# Interface variants of a nanobody designed against an anti-sigma factor antagonist

The target was an anti-sigma factor antagonist from Alphaproteobacteria.

Target sequence: MDIERLEIDGVSVAAPVGRVDSNTARELETVLVPLFDEAKAIAVDFERLTYISSAGLRVVLIAAKLSKAKNVPLALSGLSQPVREVFQISGFAKLFAIHDNRAQAVAALAKS

Starting nanobody, numbered sequentially along its chain: EVQLVESGGGLVQAGGSLRLSCAASGFIYRIKFMDWYRQAPGKQRVVVASIDSKGITDYSNSVKGRFTISRDNAKNTVYLQMNSLKPEDTAVYYCAAVQRTSPEVQAESYWGQGTQVTVSS

Structure prediction before any mutation:
Amino acid sequence: MDIERLEIDGVSVAAPVGRVDSNTARELETVLVPLFDEAKAIAVDFERLTYISSAGLRVVLIAAKLSKAKNVPLALSGLSQPVREVFQISGFAKLFAIHDNRAQAVAALAKS
Amino acid sequence: EVQLVESGGGLVQAGGSLRLSCAASGFIYRIKFMDWYRQAPGKQRVVVASIDSKGITDYSNSVKGRFTISRDNAKNTVYLQMNSLKPEDTAVYYCAAVQRTSPEVQAESYWGQGTQVTVSS
Repeated sequence: MDIERLEIDGVSVAAPVGRVDSNTARELETVLVPLFDEAKAIAVDFERLTYISSAGLRVVLIAAKLSKAKNVPLALSGLSQPVREVFQISGFAKLFAIHDNRAQAVAALAKS
Repeated sequence: EVQLVESGGGLVQAGGSLRLSCAASGFIYRIKFMDWYRQAPGKQRVVVASIDSKGITDYSNSVKGRFTISRDNAKNTVYLQMNSLKPEDTAVYYCAAVQRTSPEVQAESYWGQGTQVTVSS
């Protein structure tokens, strides 16, 4: 699985491409978790994500818990309609700041 | 109270089959996503199969073609049919869900207690 990595306005951006499934969830975890020891703020851009499994949701939940525990702001963006439905049904919408696009997520995190 | 309870583990010879069940109770909402994890001795717990509310399945490469996850929404139960078992499949198998249990509770990870599967050579 490809995960695009960049920094914008002091915000670390991770943008996974394709599927977060049973074979790729660990890859996303190994990229996200260390960022909580390095970054001032983290944005995860899901614009190019087509599918997320239960294992993938667990990785996103780990990130939310690390954000709180280490006081590193975390935002999400670019949820497709199918992925947005998954987040709403699972109750994840209330756990995160979720933005329409990467630029909005970065702007919100840069002000915090 | 929220519970996930696995059953169906046991001892089986290589090449054999087992069917695991995971019954979910205490959730206000029907569980949308269920998965099976396993933990072999001395190793990390890893996901082997997942199923969503529409019946779309996902498998790790180590079990693809041999294991089948399925669900019975009326019983709030998921199953793992394990065929062509190998000694490397020996592990404690856990069912898991990531979901909120009520409108007031945030999404969280829930785990069963596990069921032992032992595949003898």

All structures and binding outcomes described here were predicted by computation, and none was measured.

## The binder's CDR3 at target Lys65

The first mutant, p.Glu108Tyr, was a far poorer predicted binder than the starting design. Binder Glu108, in CDR3, had formed a salt bridge with Lys65 on a target helix. Tyrosine brought a bulky, neutral ring, so loss of the charge pairing was a plausible cause, although the mutant could not be placed reliably on the target.

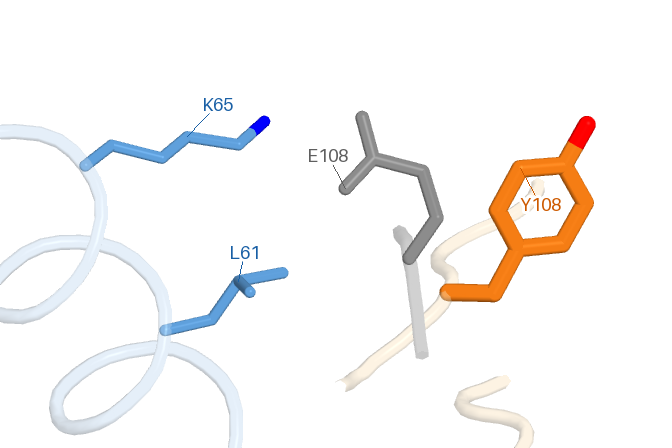
The p.Glu108Tyr edit laid onto the earlier pose, with the old side chain in gray, the new one in orange and target Leu61 and Lys65 in blue. Dashes in these pictures mark polar contacts in a single prediction; only those that persist from model to model count as bonds in the text.

## The surface around target Ser22, Ser54 and Arg58

With p.Ser50Thr, in CDR2, computed binding was essentially unchanged. Binder Ser50 had only grazed target Ser22, Ser53 and Ser54, and threonine extended this light contact to Ala55. The added methyl group apparently contributed little, and serine was retained.

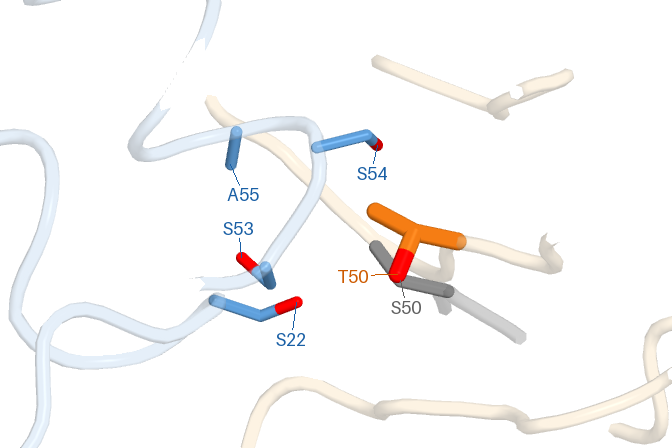
The p.Ser50Thr edit beside target Ser22, Ser53, Ser54 and Ala55.

The CDR1 edit p.Asp35Ile produced a large predicted loss. Binder Asp35 had made a hydrogen bond to target Ser54 and a salt bridge with Arg58, a helical turn further on. The hydrocarbon side chain of isoleucine could supply neither interaction, and no dependable complex was obtained.

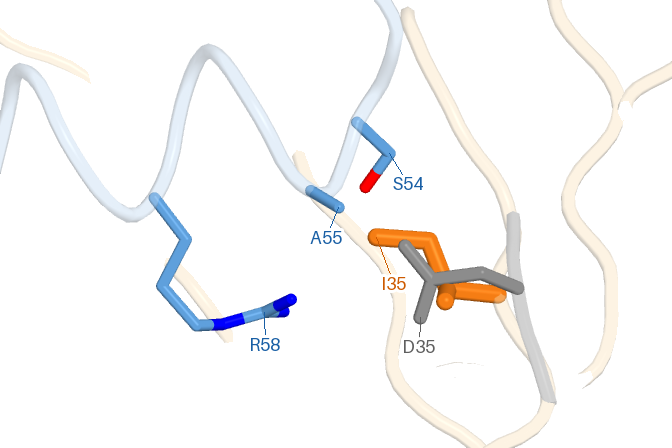
The p.Asp35Ile edit on the earlier pose, with target Ser54, Ala55 and Arg58.

Computed binding also went down sharply with p.Asp58His, in CDR2. Binder Asp58 had rested against Asp21 and Ser22 in a target loop, hydrogen bonding to both the backbone and the side chain of Ser22. Histidine removed a potentially repulsive charge near target Asp21, but its ring may have been unable to reproduce those bonds. Its own contacts remained uncertain.

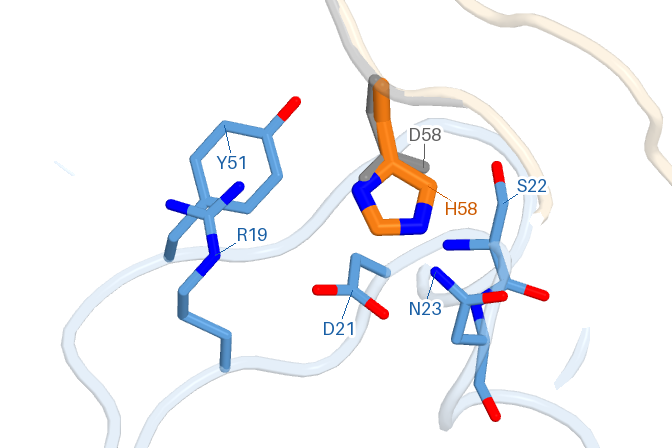
The p.Asp58His edit on the earlier pose, with target Arg19, Asp21, Ser22, Asn23 and Tyr51.

The predicted effect of p.Val98Glu, in CDR3, was strongly negative. Binder Val98 had lain against target Arg58 and Phe92. Although glutamate could in principle pair with the arginine, no credible binding arrangement emerged, perhaps because a carboxylate was costly to bury in this partly nonpolar site.

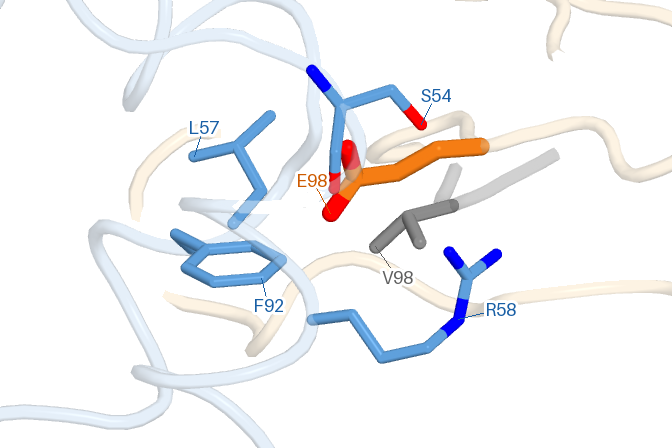
The p.Val98Glu edit on the earlier pose, with target Ser54, Leu57, Arg58 and Phe92.

Back in CDR2, p.Asp58Leu was expected to reduce affinity greatly. Leucine roughly preserved the branched shape of aspartate but had no side-chain oxygen to bond with target Ser22. The complex was not modelled with confidence, and the result suggested that shape alone was insufficient beside this polar loop.

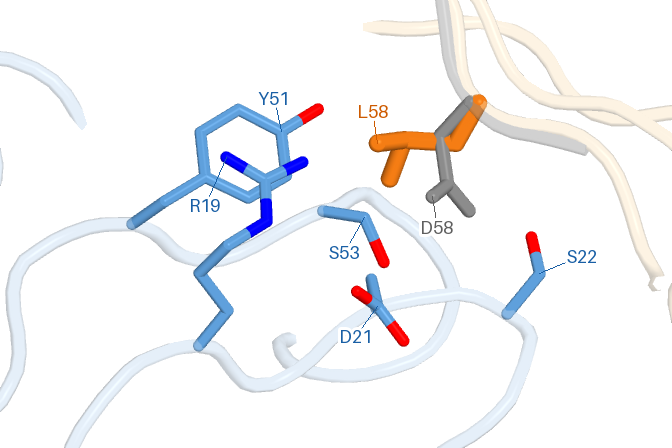
The p.Asp58Leu edit on the earlier pose, with target Arg19, Asp21, Ser22, Tyr51 and Ser53.

The mutant p.Asp58Asn was likewise a much poorer predicted binder, with no well-defined position on the target. Asparagine kept the size of aspartate and could still have accepted a hydrogen bond from target Ser22. The carboxylate itself therefore seemed to matter, despite the like charge on nearby target Asp21.

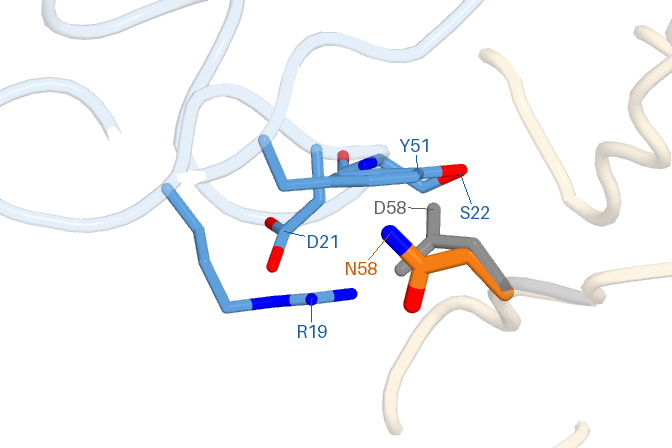
The p.Asp58Asn edit on the earlier pose, with target Arg19, Asp21, Ser22 and Tyr51.

In CDR1, p.Asp35Ala caused a large predicted loss and left the binding geometry unresolved. Alanine removed the group that had engaged target Ser54 and Arg58 without adding bulk. This argued that missing polar interactions, more than crowding, had also accounted for the isoleucine result.

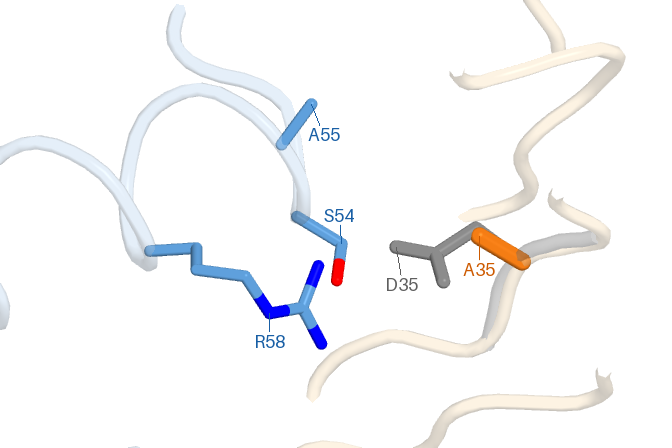
The p.Asp35Ala edit on the earlier pose, with target Ser54, Ala55 and Arg58.

For p.Asp58Gln, computed binding went down steeply, and no new contacts could be assigned. Glutamine offered target Ser22 a neutral amide on a longer arm. Every replacement tried at binder position 58 had removed the negative charge, which was the simplest explanation for their shared outcome.

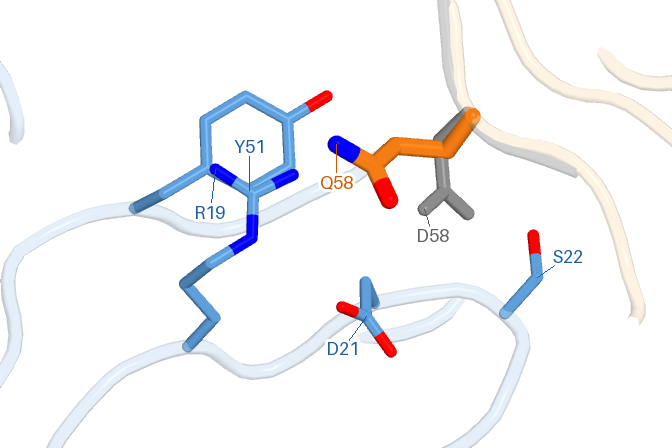
The p.Asp58Gln edit on the earlier pose, with target Arg19, Asp21, Ser22 and Tyr51.

The edit p.Asp35Asn had a strongly negative predicted effect. Asparagine might have preserved the hydrogen bond to target Ser54, but it could not form a salt bridge with Arg58. That so small a change yielded no trustworthy complex pointed to charge as the requirement.

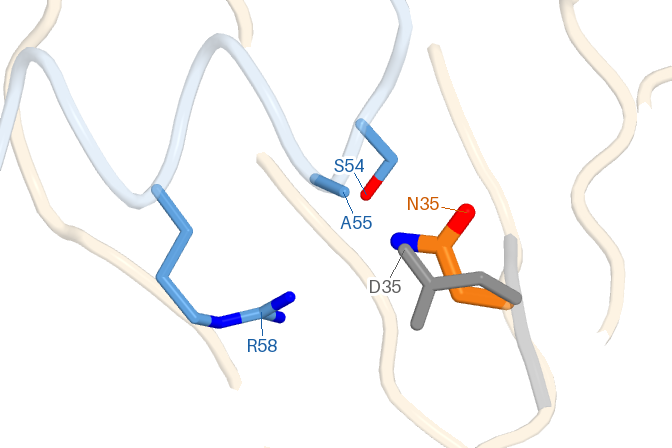
The p.Asp35Asn edit on the earlier pose, with target Ser54, Ala55 and Arg58.

Similarly, p.Asp35Gln gave a far poorer predicted binder whose placement was uncertain. The longer reach of glutamine apparently did not compensate for the missing charge opposite target Arg58. The starting sequence thus remained the best design so far.

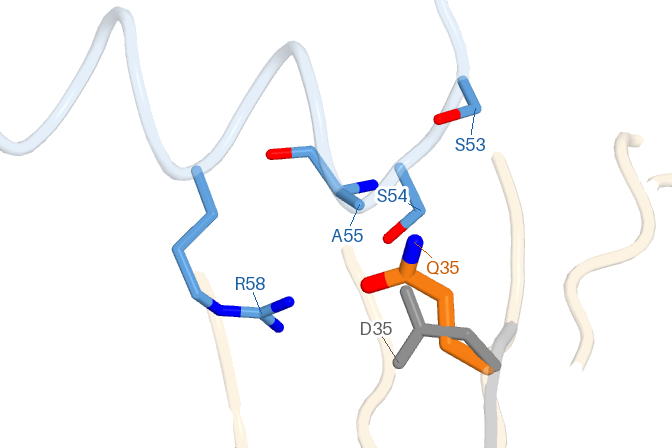
The p.Asp35Gln edit on the earlier pose, with target Ser53, Ser54, Ala55 and Arg58.

## The binder's CDR1 at target Ile89

The mutant p.Lys32Leu was a better predicted binder and became the best design so far. Binder Lys32 had leaned on target Ile89, at the end of a helix, whereas leucine contacted both Ile89 and Ser90. A branched, uncharged side chain probably suited the nonpolar isoleucine better. The predicted gain came despite changes in CDR3, where binder Val98 drew away from target Phe92 and binder Arg100 from target Gly91.

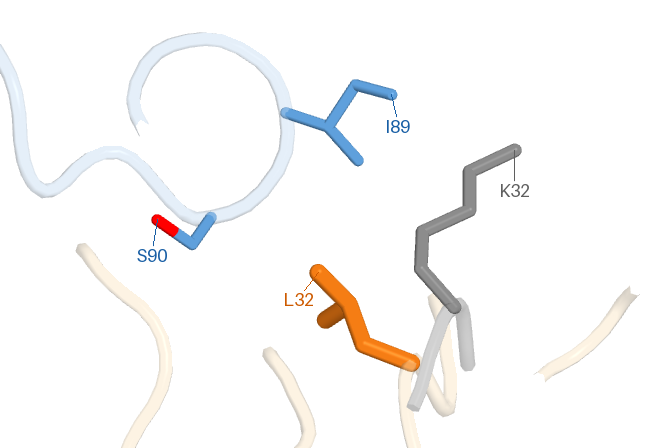
The p.Lys32Leu edit beside target Ile89 and Ser90.

## The binder's CDR3 against the target helices

On the Leu32 background, p.Val98Met was expected to reduce affinity and was not kept. Binder Val98 now only brushed target Ser54 and Arg58, while methionine pressed against Arg58 and reached Phe92. However, binder Asp58 lost its packing with target Ser22. The longer side chain may have made its local contacts at the expense of the fit elsewhere.

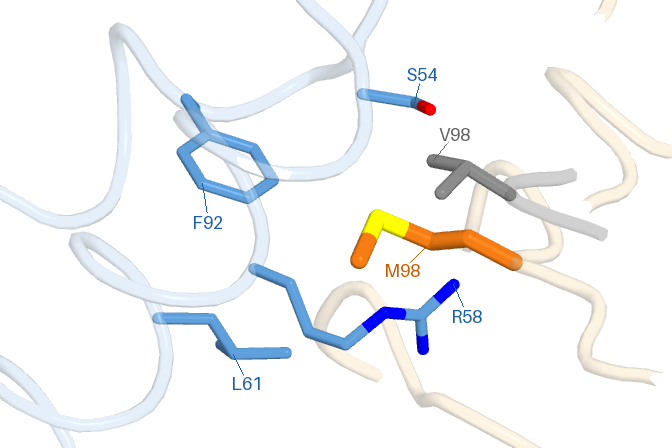
The p.Val98Met edit among target Ser54, Arg58, Leu61 and Phe92.

A predicted loss also followed p.Gln106Met. Binder Gln106 had sat against target Gly91 and Leu95. Methionine kept Leu95 but left Gly91 for Leu61, Ala64, Lys65 and Lys68. This broader contact did not readily explain the result, though the shift away from Gly91 may have been unfavorable. Glutamine stayed in place.

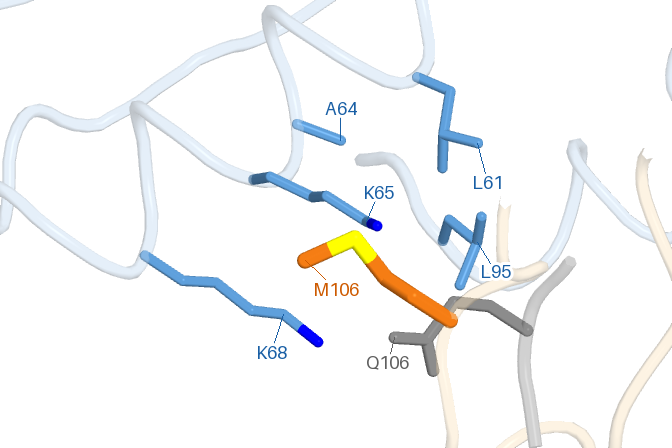
The p.Gln106Met edit, with the old binder laid onto the new pose, near target Leu61, Ala64, Lys65, Lys68 and Leu95.

Computed binding went up with p.Val98Leu, which was carried forward alongside Leu32. Where valine had skimmed target Ser54 and Arg58, leucine settled against Leu57 and Arg58, and binder Gln106 gained contact with target Phe92. Longer than valine but less extended and flexible than methionine, leucine appeared to fill the available space more suitably than either.

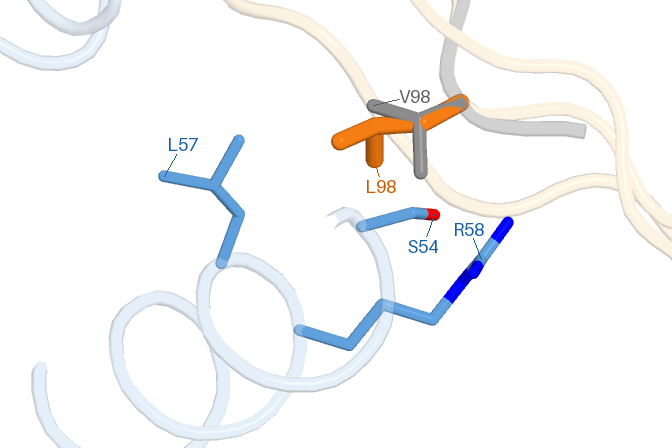
The p.Val98Leu edit beside target Ser54, Leu57 and Arg58.

Relative to this design, p.Arg100Phe had a strongly negative predicted effect. Binder Arg100 had hydrogen bonded to the backbone of target Ile89 and rested on Ser90. Phenylalanine lay across Ser90, Gly91 and Phe92 but could not make that bond. Binder Leu98 also lost its packing with target Arg58, as did binder Gln106 with target Gly91 and Phe92, suggesting that the ring displaced useful neighbors.

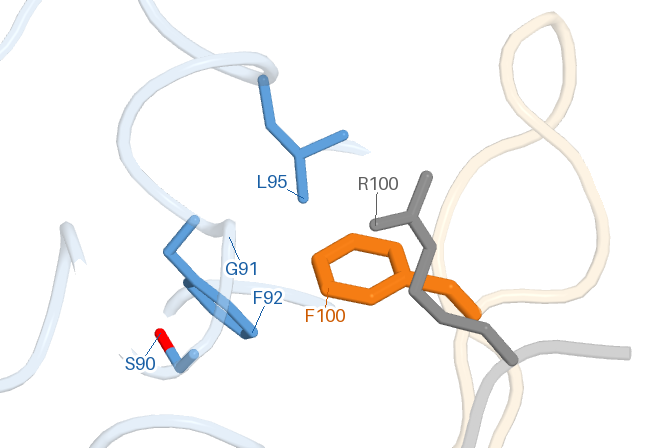
The p.Arg100Phe edit, with the old binder laid onto the new pose, near target Ser90, Gly91, Phe92 and Leu95.

The edit p.Leu98Gln brought a large predicted loss. Glutamine contacted target Leu61 in place of Leu57 and Arg58. Binder Asp58 and Ala107 gained contacts with target Ser53 and Leu61, respectively, but binder Leu32 parted from target Ile89. Hydrogen bonds also disappeared between the binder's Ala97 backbone and target Arg58, and between binder Arg100 and the target's Ile89 backbone. As with glutamate, a polar group at this position seemed to unsettle the wider interface.

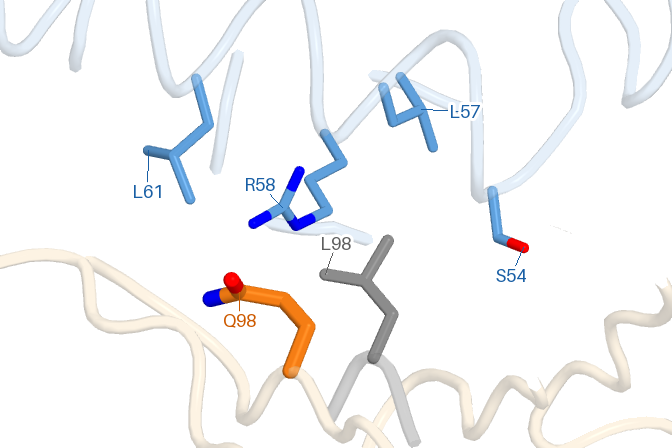
The p.Leu98Gln edit among target Ser54, Leu57, Arg58 and Leu61.

The neighboring edit p.Gln99Ala was expected to enhance affinity, and it joined Leu32 and Leu98 in the best design so far. Neither glutamine nor alanine made persistent contact with the target, so the contacts did not explain the predicted gain. An indirect effect on the shape of CDR3 was possible.

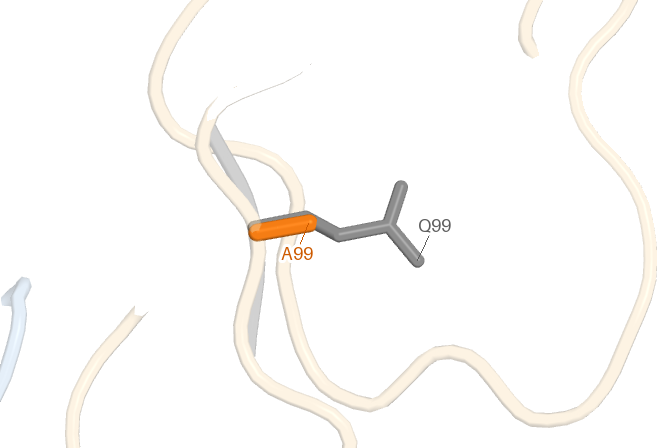
The p.Gln99Ala edit, with no target residue close enough to be drawn.

Against that design, p.Arg100Thr was a poorer predicted binder and was set aside. Threonine lacked the arginine's hydrogen bond to the target's Ile89 backbone and scarcely reached Ser90. Binder Ser50 gained a hydrogen bond to target Ser54, while binder Asp58 lost its packing with target Ser22. Together with the phenylalanine mutant, this suggested that position 100 benefited from a long hydrogen bond donor.

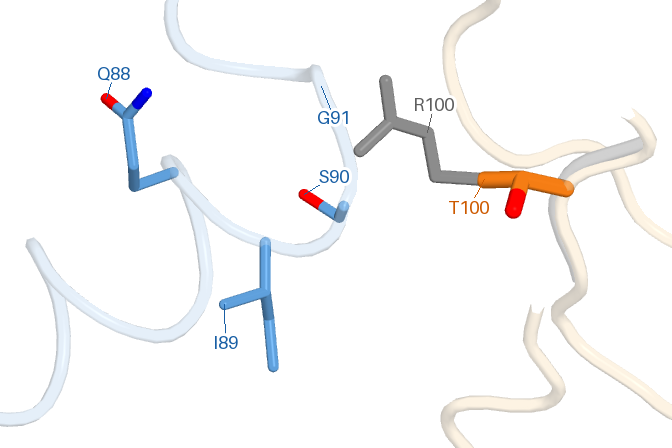
The p.Arg100Thr edit beside target Gln88, Ile89, Ser90 and Gly91.

## The interface as a whole

The best design of the series carried p.Lys32Leu + p.Val98Leu + p.Gln99Ala and was a far better predicted binder than the starting nanobody.

Its sequence was: EVQLVESGGGLVQAGGSLRLSCAASGFIYRILFMDWYRQAPGKQRVVVASIDSKGITDYSNSVKGRFTISRDNAKNTVYLQMNSLKPEDTAVYYCAALARTSPEVQAESYWGQGTQVTVSS

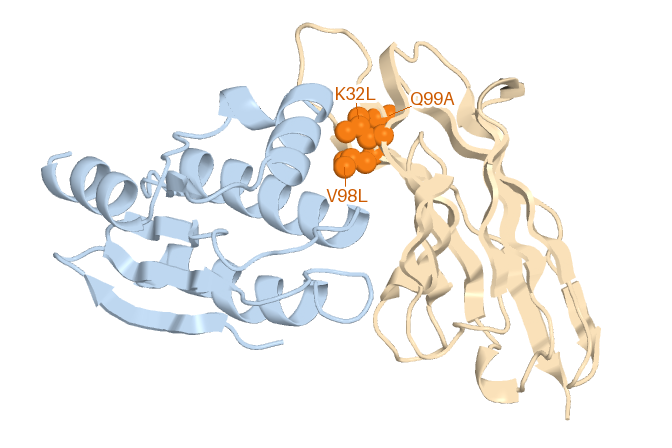
The whole final complex, with the target in pale blue, the binder in pale orange and the side chains that differ from the start as orange spheres.

The predictions favored acidic side chains at binder positions 35, 58 and 108. In the final model, Asp35 paired with target Arg58 and bonded to Ser54, and Glu108 paired with target Lys65. Binder Asp58 bonded to target Ser22 and also formed a salt bridge with Arg19, a likely reason why its charge was preferred even beside Asp21. The binder's framework added hydrogen bonds from Tyr37, Gln44 and Asn61 to target Arg58, Arg26 and Asn23, respectively, although these positions were not varied.

Around those polar anchors, computed binding was best with leucine at binder position 32, against target Ile89 and Ser90, and at position 98, against target Leu57 and Arg58. Elsewhere in CDR3, the predictions favored a small alanine at 99, an arginine at 100 to reach the target backbone, and glutamine over methionine at 106. They disfavored neutralizing the acidic anchors, even by exchanging aspartate for asparagine, as well as placing a polar residue or methionine at 98, or an aromatic or short side chain at 100. Additional local packing was not in itself a sign of better predicted affinity, particularly when established contacts were lost with it.